A binder for this site on a LysR family transcriptional regulator from Vagococcus had to satisfy two kinds of chemistry. An exposed strand offered backbone hydrogen bonds and greasy valines, while nearby helices mixed acidic, amide and aromatic side chains.

Target sequence: MVVVTDHEKRFGYSLNLKLSTDKPFFGPGVIELLDRICETKSINSAAKGMGMSYNKAWRILKRAEQEIGYPLIITNIGGANGGGSIVTEEGKCLMKKYQLFQQKTYEVVDEYFNDIFAKELEW

Starting minibinder, 65 residues: HEPVRTVEFSELPALMERTFREEGPAAALRLYRSAMRSPGLSSRTKYRIWRIFEPIARRAPGAFQ

Backbone model:
Amino acid sequence: MVVVTDHEKRFGYSLNLKLSTDKPFFGPGVIELLDRICETKSINSAAKGMGMSYNKAWRILKRAEQEIGYPLIITNIGGANGGGSIVTEEGKCLMKKYQLFQQKTYEVVDEYFNDIFAKELEW
Amino acid sequence: HEPVRTVEFSELPALMERTFREEGPAAALRLYRSAMRSPGLSSRTKYRIWRIFEPIARRAPGAFQ
Repeated sequence: MVVVTDHEKRFGYSLNLKLSTDKPFFGPGVIELLDRICETKSINSAAKGMGMSYNKAWRILKRAEQEIGYPLIITNIGGANGGGSIVTEEGKCLMKKYQLFQQKTYEVVDEYFNDIFAKELEW
Repeated sequence: HEPVRTVEFSELPALMERTFREEGPAAALRLYRSAMRSPGLSSRTKYRIWRIFEPIARRAPGAFQ
């Protein structure tokens, strides 16, 4: 297992990008939850890996499905190893769209940040 | 239990490329997932990890997801 450290000690910025309706419902946390479900095929295992309860993970996923208007997860009860869950094709597509949105956003934000704060970054 | 290796972010591009070249796409995906799940990473650092992996994923699209 590899753990990455980033000892960035310098002046920077923080951005948390989430899709929202009246409230945020899809961002980095939901992406990680879905990715862990792709890997483990289990909502419980995915939640455990993120240090959250199964019930919280379920509520997060159901809220996201509700706001986006289509299923993100298919769950089979009573499958081998305690049931199985998969991310739908729509869910995988949404993940890719979000990652593209994030990519284009950070490219512009990084560019503006570096230009506007160039003096503070040169030290 | 599996040993933990700590890697500085600056080393990750070379490590990812070497892992893909020498061990293949499945190993590169495992490295990416392990890197993304590191504790204490900012959203910006997670985005930068994805930027390192995304070009490698495009070179073997059938091997990911």

The binder paired its own strand with the target's and laid helices against the surrounding surface. All structures and effects described here were computed, not measured. Each design changed the template, the best binder up to that point.

## Design 1: Ser34→Gln

Binder Ser34 lay against target Val2 and hydrogen-bonded to its backbone. Ser34→Gln was predicted to bind better and became the template. Glutamine kept both interactions and also reached target Met1, probably burying more of the strand's end.

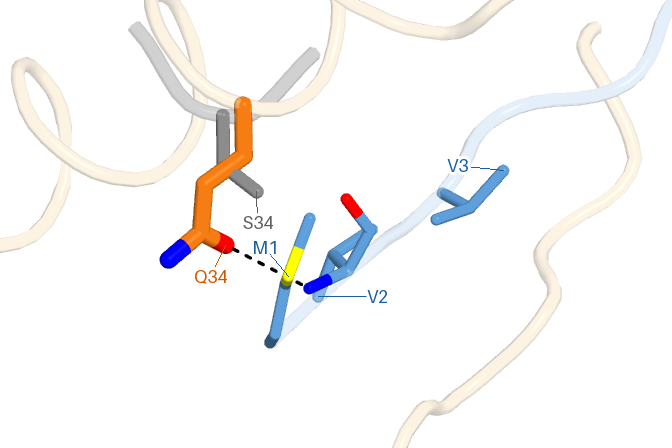
Ser34→Gln beside target Met1, Val2 and Val3, with the old side chain gray, the new one orange and target residues blue. The close-ups each come from a single predicted structure, whose polar contacts are dashed; the text goes by what most predictions agree on, which may be fewer bonds.

## Design 2: Arg37→Met + Phe64→Ser

Binder Arg37 formed salt bridges with target Asp35 and Glu39, close to the like-charged Arg36, and binder Phe64 touched target Gln99. The pair was predicted to be severely deleterious. No reliable binding arrangement emerged. Lost charge pairing was a plausible cause, but the changes were not separated.

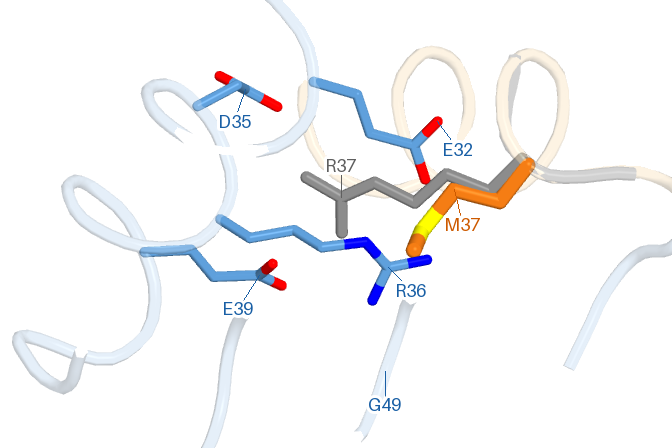
Arg37→Met, overlaid on the template's pose, near target Asp35, Arg36 and Glu39.

## Design 3: Thr6→Tyr + Ala35→Gly

Binder Thr6 contacted target Thr5, and binder Ala35 met target Val4. Together the changes were computed to be favorable, and both were retained. Tyrosine rested on target Val3, while glycine only grazed target Val4, which binder Leu41 now reached. Either change could have improved the fit around the strand.

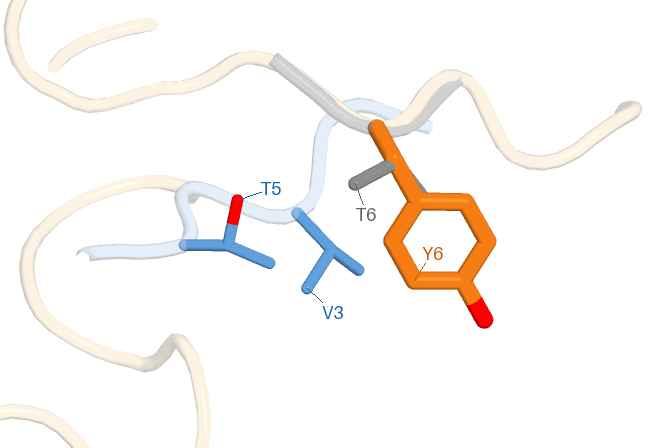
Thr6→Tyr with target Val3 and Thr5.

## Design 4: Ser43→Tyr

Binder Ser43 made only glancing contact with target Leu15 and Tyr106. Tyrosine was predicted to be advantageous and joined the template. Its ring settled against target Leu15, Asn16 and Pro28, apparently covering a largely nonpolar patch that serine was too small to use.

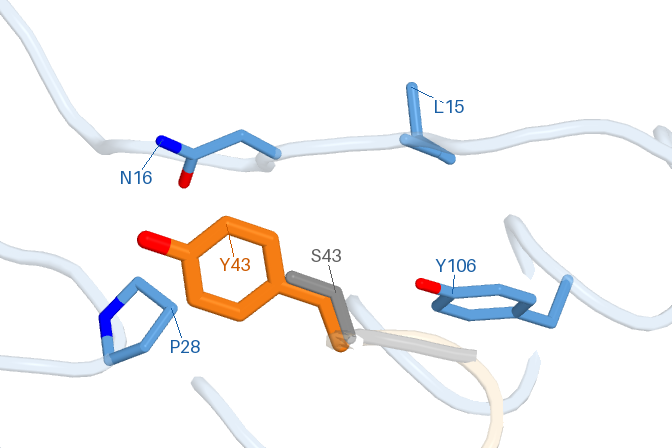
Ser43→Tyr among target Leu15, Asn16, Pro28 and Tyr106.

## Design 5: Arg37→Trp

Binder Arg37, which bridged target Asp35 and Glu39, was now replaced alone. Tryptophan was predicted to bind far worse. It touched target Glu32, Asp35, Arg36 and Glu39 and hydrogen-bonded to Asp35, while binder Arg33 and Lys46 gained salt bridges. Even so, a bulky neutral ring seemed a poor substitute for a cation in this acidic patch.

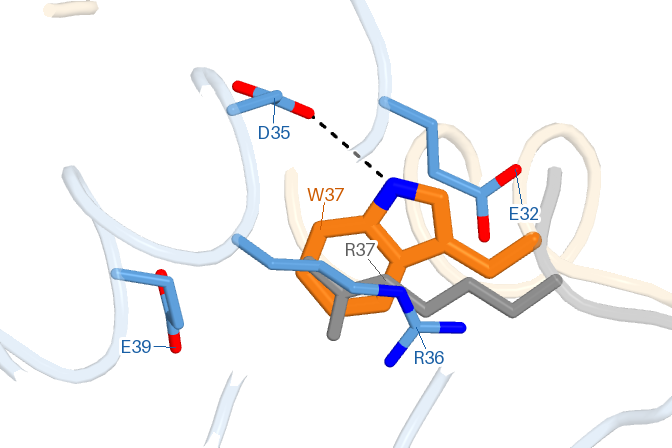
Arg37→Trp facing target Glu32, Asp35, Arg36 and Glu39.

## Design 6: Arg5→Phe + Glu8→Leu

Binder Arg5 made backbone hydrogen bonds with target Met1 and Val3. Binder Glu8 hydrogen-bonded to target Thr5 and His7, beside Asp6. The combination was expected to hurt badly. Phenylalanine preserved the backbone pairing, but leucine merely leaned on His7, making glutamate's lost hydrogen bonds the likelier explanation.

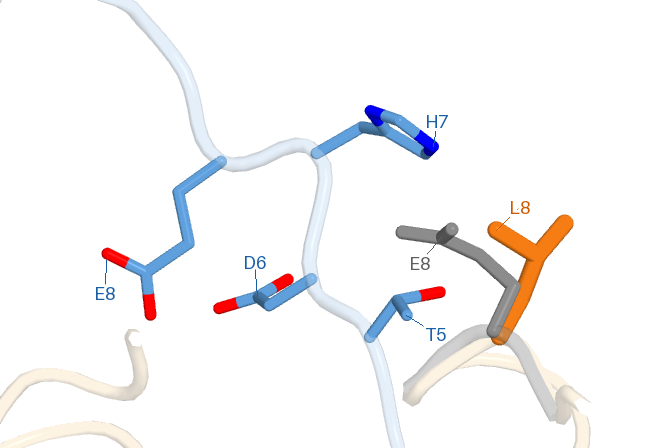
Binder Glu8→Leu near target Thr5, Asp6 and His7.

## Design 7: Glu2→Lys + Phe9→Thr

Binder Glu2 hydrogen-bonded to the backbone of target Met1. Binder Phe9 covered target Val4 and Asp6 and paired with the Thr5 backbone. This design was computed to be highly unfavorable. Lysine found no lasting partner and threonine scarcely reached the target, so weakening at either end of the strand could have been responsible.

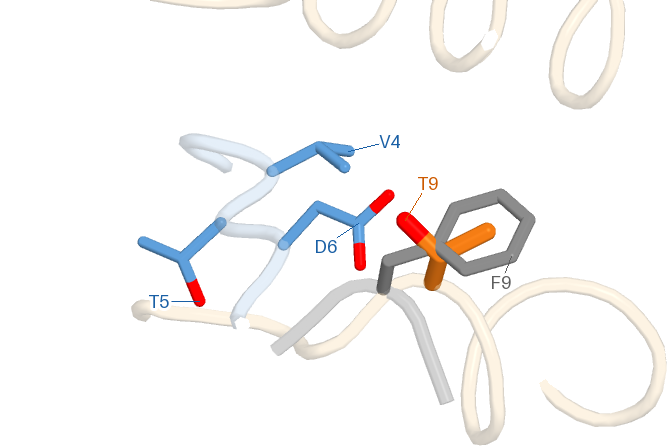
Phe9→Thr beside target Val4, Thr5 and Asp6.

## Design 8: Phe9→Leu

Binder Phe9, lying over target Val4 and Asp6, was next changed by itself. Leucine was predicted to be neutral, and the template stood. It retained those contacts and the backbone bond to target Thr5, suggesting that an aromatic ring was unnecessary.

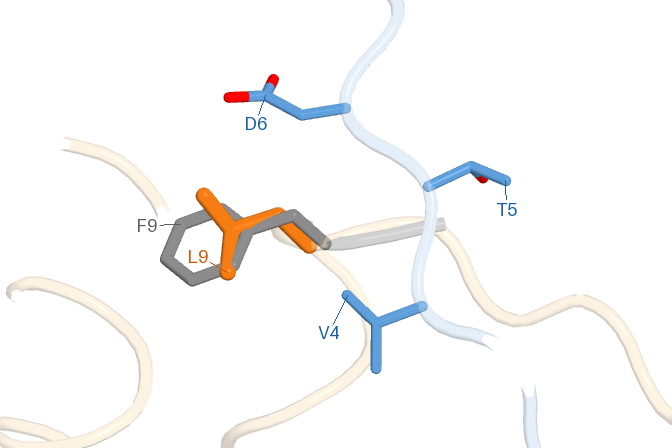
Phe9→Leu with target Val4, Thr5 and Asp6.

## Design 9: Val4→Glu + Phe9→Leu

Binder Val4 touched target Val3, and binder Phe9 touched target Val4 and Asp6. The pair was predicted to be tolerated, without gain, and was not kept. Glutamate still met Val3, and leucine still met Asp6. Binder Glu2 and Pro3 lost their hold on target Met1, so that terminal grip appeared dispensable here.

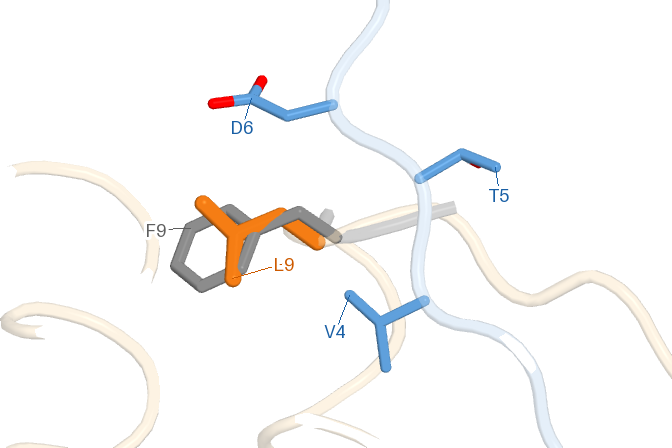
Phe9→Leu, in the double change, near target Val4, Thr5 and Asp6.

## Design 10: Arg5→Ile

Binder Arg5 paired through its backbone with target Met1 and Val3. With isoleucine, the design was predicted to bind about equally well, leaving the template unchanged. The same hydrogen bonds formed, as expected when the main chain does the work.

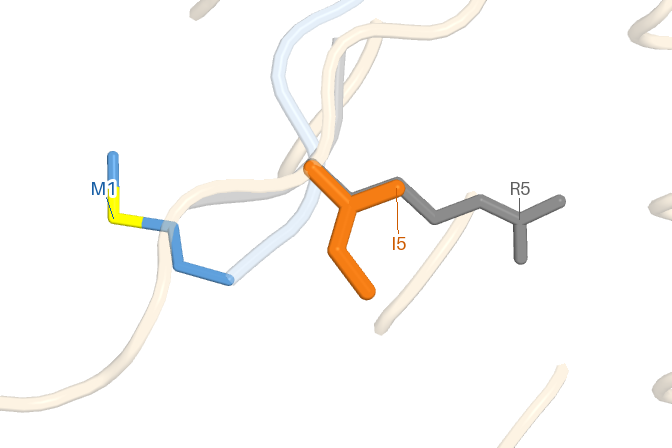
Arg5→Ile beside target Met1.

## Design 11: Phe9→Met + Tyr47→Trp

Binder Phe9 lay on target Val4 and Asp6, and binder Tyr47 on target Gln102, Gln103 and Tyr106. Changing both was predicted to be very damaging. Methionine preserved the old contacts, whereas tryptophan shifted from Gln102 toward target Glu107 and Asp110, and binder Arg51 lost its salt bridge to Glu107. Suspicion fell on the larger ring, though it was never tested alone.

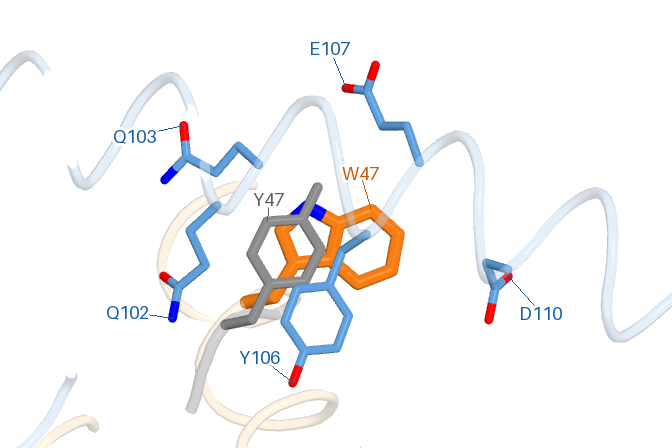
Tyr47→Trp along target Gln102, Gln103, Tyr106, Glu107 and Asp110.

## Design 12: Val4→Glu

Binder Val4, which rested against target Val3, was replaced singly. The change was computed to be neutral and was set aside. Glutamate touched target Met1 and Val3, while binder Glu2 lost some contact with Met1. This position was probably exposed enough to accept a charge.

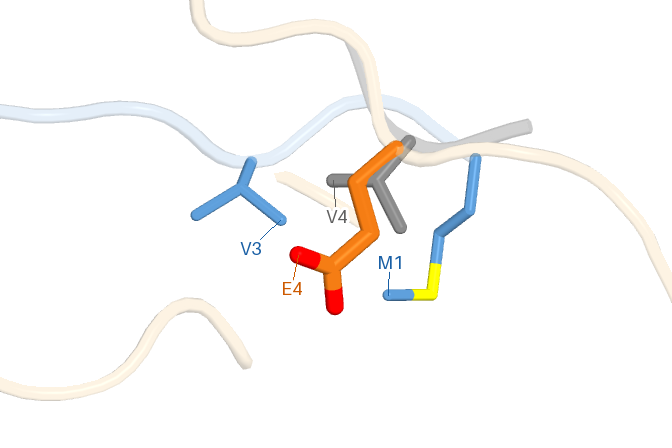
Binder Val4→Glu beside target Met1 and Val3.

## Design 13: Arg44→Leu + Arg51→Glu

Binder Arg44 lay against target Tyr13 and Tyr106 and formed a salt bridge with Asp110. Binder Arg51 touched target Gln103 and paired with Glu107. The double change was predicted to be beneficial and became the template. Leucine kept the tyrosine contacts, and binder Arg48 took over Asp110, although Glu51 sat close to that same acid. Nonpolar contact with the rings may have outweighed the repulsion, but neither change was isolated.

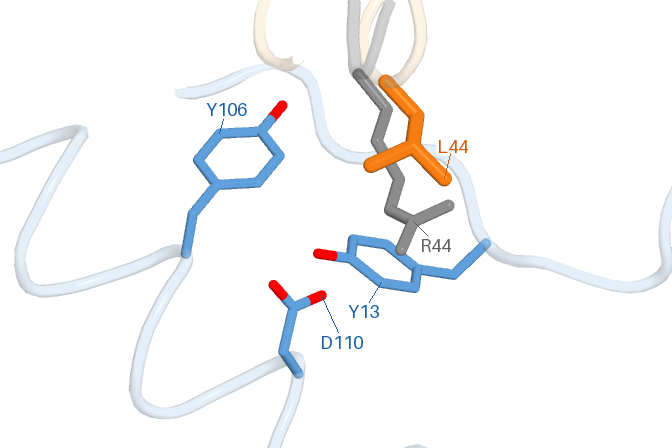
Arg44→Leu with target Tyr13, Tyr106 and Asp110.

## Design 14: Arg37→Thr + Tyr47→Gln

Binder Arg37 engaged target Asp35 and Glu39, while binder Tyr47 lay along target Gln102, Gln103 and Tyr106. Replacing both was predicted to make binding much worse. The complex could not be modelled with confidence. Losing the arginine fitted the earlier results, though losing the ring may also have mattered.

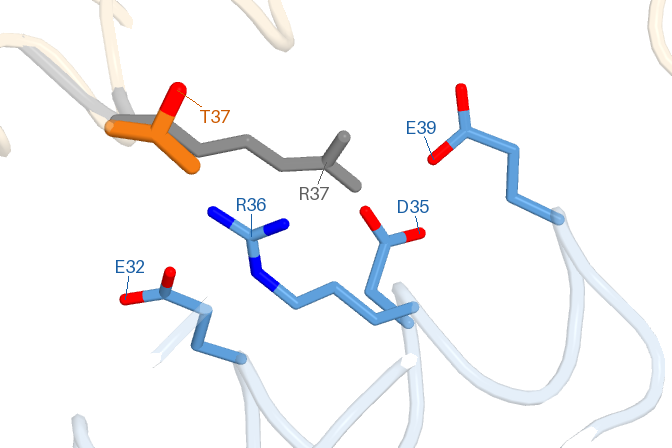
Arg37→Thr, overlaid on the template's pose, near target Asp35, Arg36 and Glu39.

## Design 15: Arg5→Glu + Glu8→Asp

Binder Arg5 paired with the target strand and now also touched its Val2, while binder Glu8 hydrogen-bonded to target Thr5 and His7. These changes were computed to be unfavorable. Glu5 kept the backbone pairing but lost Val2, and Asp8 only brushed its neighbors. Aspartate probably had the charge but not the reach, although position 5 could have contributed.

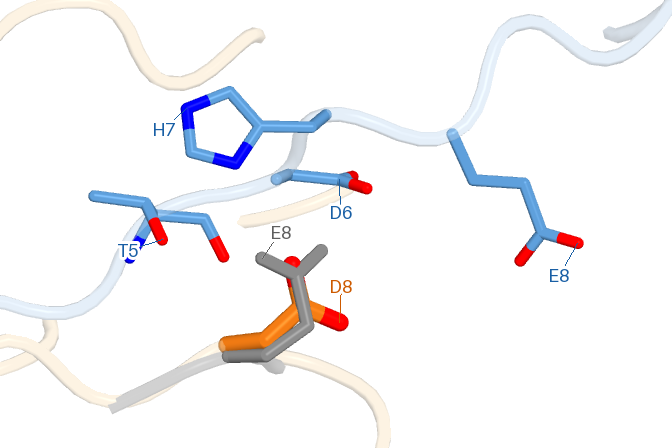
Binder Glu8→Asp near target Thr5, Asp6 and His7.

## Design 16: Val7→Trp

Binder Val7 nestled against target Val2 and made backbone bonds with target Val3 and Thr5. Tryptophan was predicted to be strongly deleterious. No dependable complex was obtained, perhaps because the large ring crowded the paired strands.

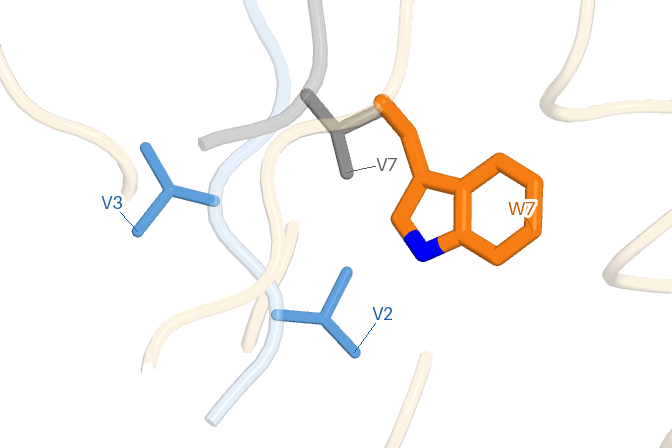
Val7→Trp beside target Val2 and Val3.

## Design 17: Arg5→Phe

Binder Arg5 touched target Val2 and paired with Met1 and Val3. Phenylalanine alone was predicted to be neutral and was not adopted. The backbone bonds survived, though the Val2 contact did not. This pointed to Glu8→Leu as the costly change in design 6, albeit on a different template.

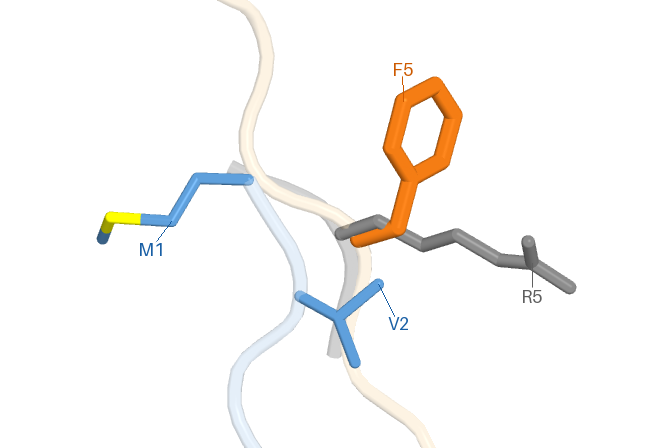
Arg5→Phe beside target Met1 and Val2.

## What the target favors

Design 13 was the best overall and was predicted to bind far better than the start, with a confidently modelled interface. It carried Thr6→Tyr + Ser34→Gln + Ala35→Gly + Ser43→Tyr + Arg44→Leu + Arg51→Glu.

Final sequence: HEPVRYVEFSELPALMERTFREEGPAAALRLYRQGMRSPGLSYLTKYRIWEIFEPIARRAPGAFQ

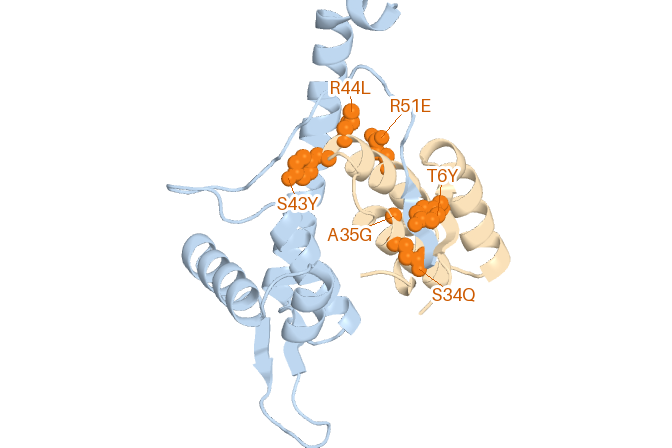
The final complex, with the target pale blue, the binder pale orange and side chains that differ from the start as orange spheres.

The predictions favored a binder strand paired with target residues 1 to 5. Binder positions 4 and 5 accepted varied side chains, whereas position 7 suited a compact valine, position 8 a glutamate long enough to hydrogen-bond, and position 9 phenylalanine or leucine. Gln34 extended coverage of the target strand.

Elsewhere, the predictions favored binder Arg37 against target Asp35 and Glu39, and binder Tyr43 over target Leu15 and Pro28. Binder Tyr47 along the glutamine-rich helix seemed worth preserving. Tyr6 with Gly35, and Leu44 with Glu51, were supported only as pairs. The clearest changes to avoid were tryptophan at binder position 7 or 37 and, by inference, any loss of the charge at 37 or of the hydrogen bonds at 8.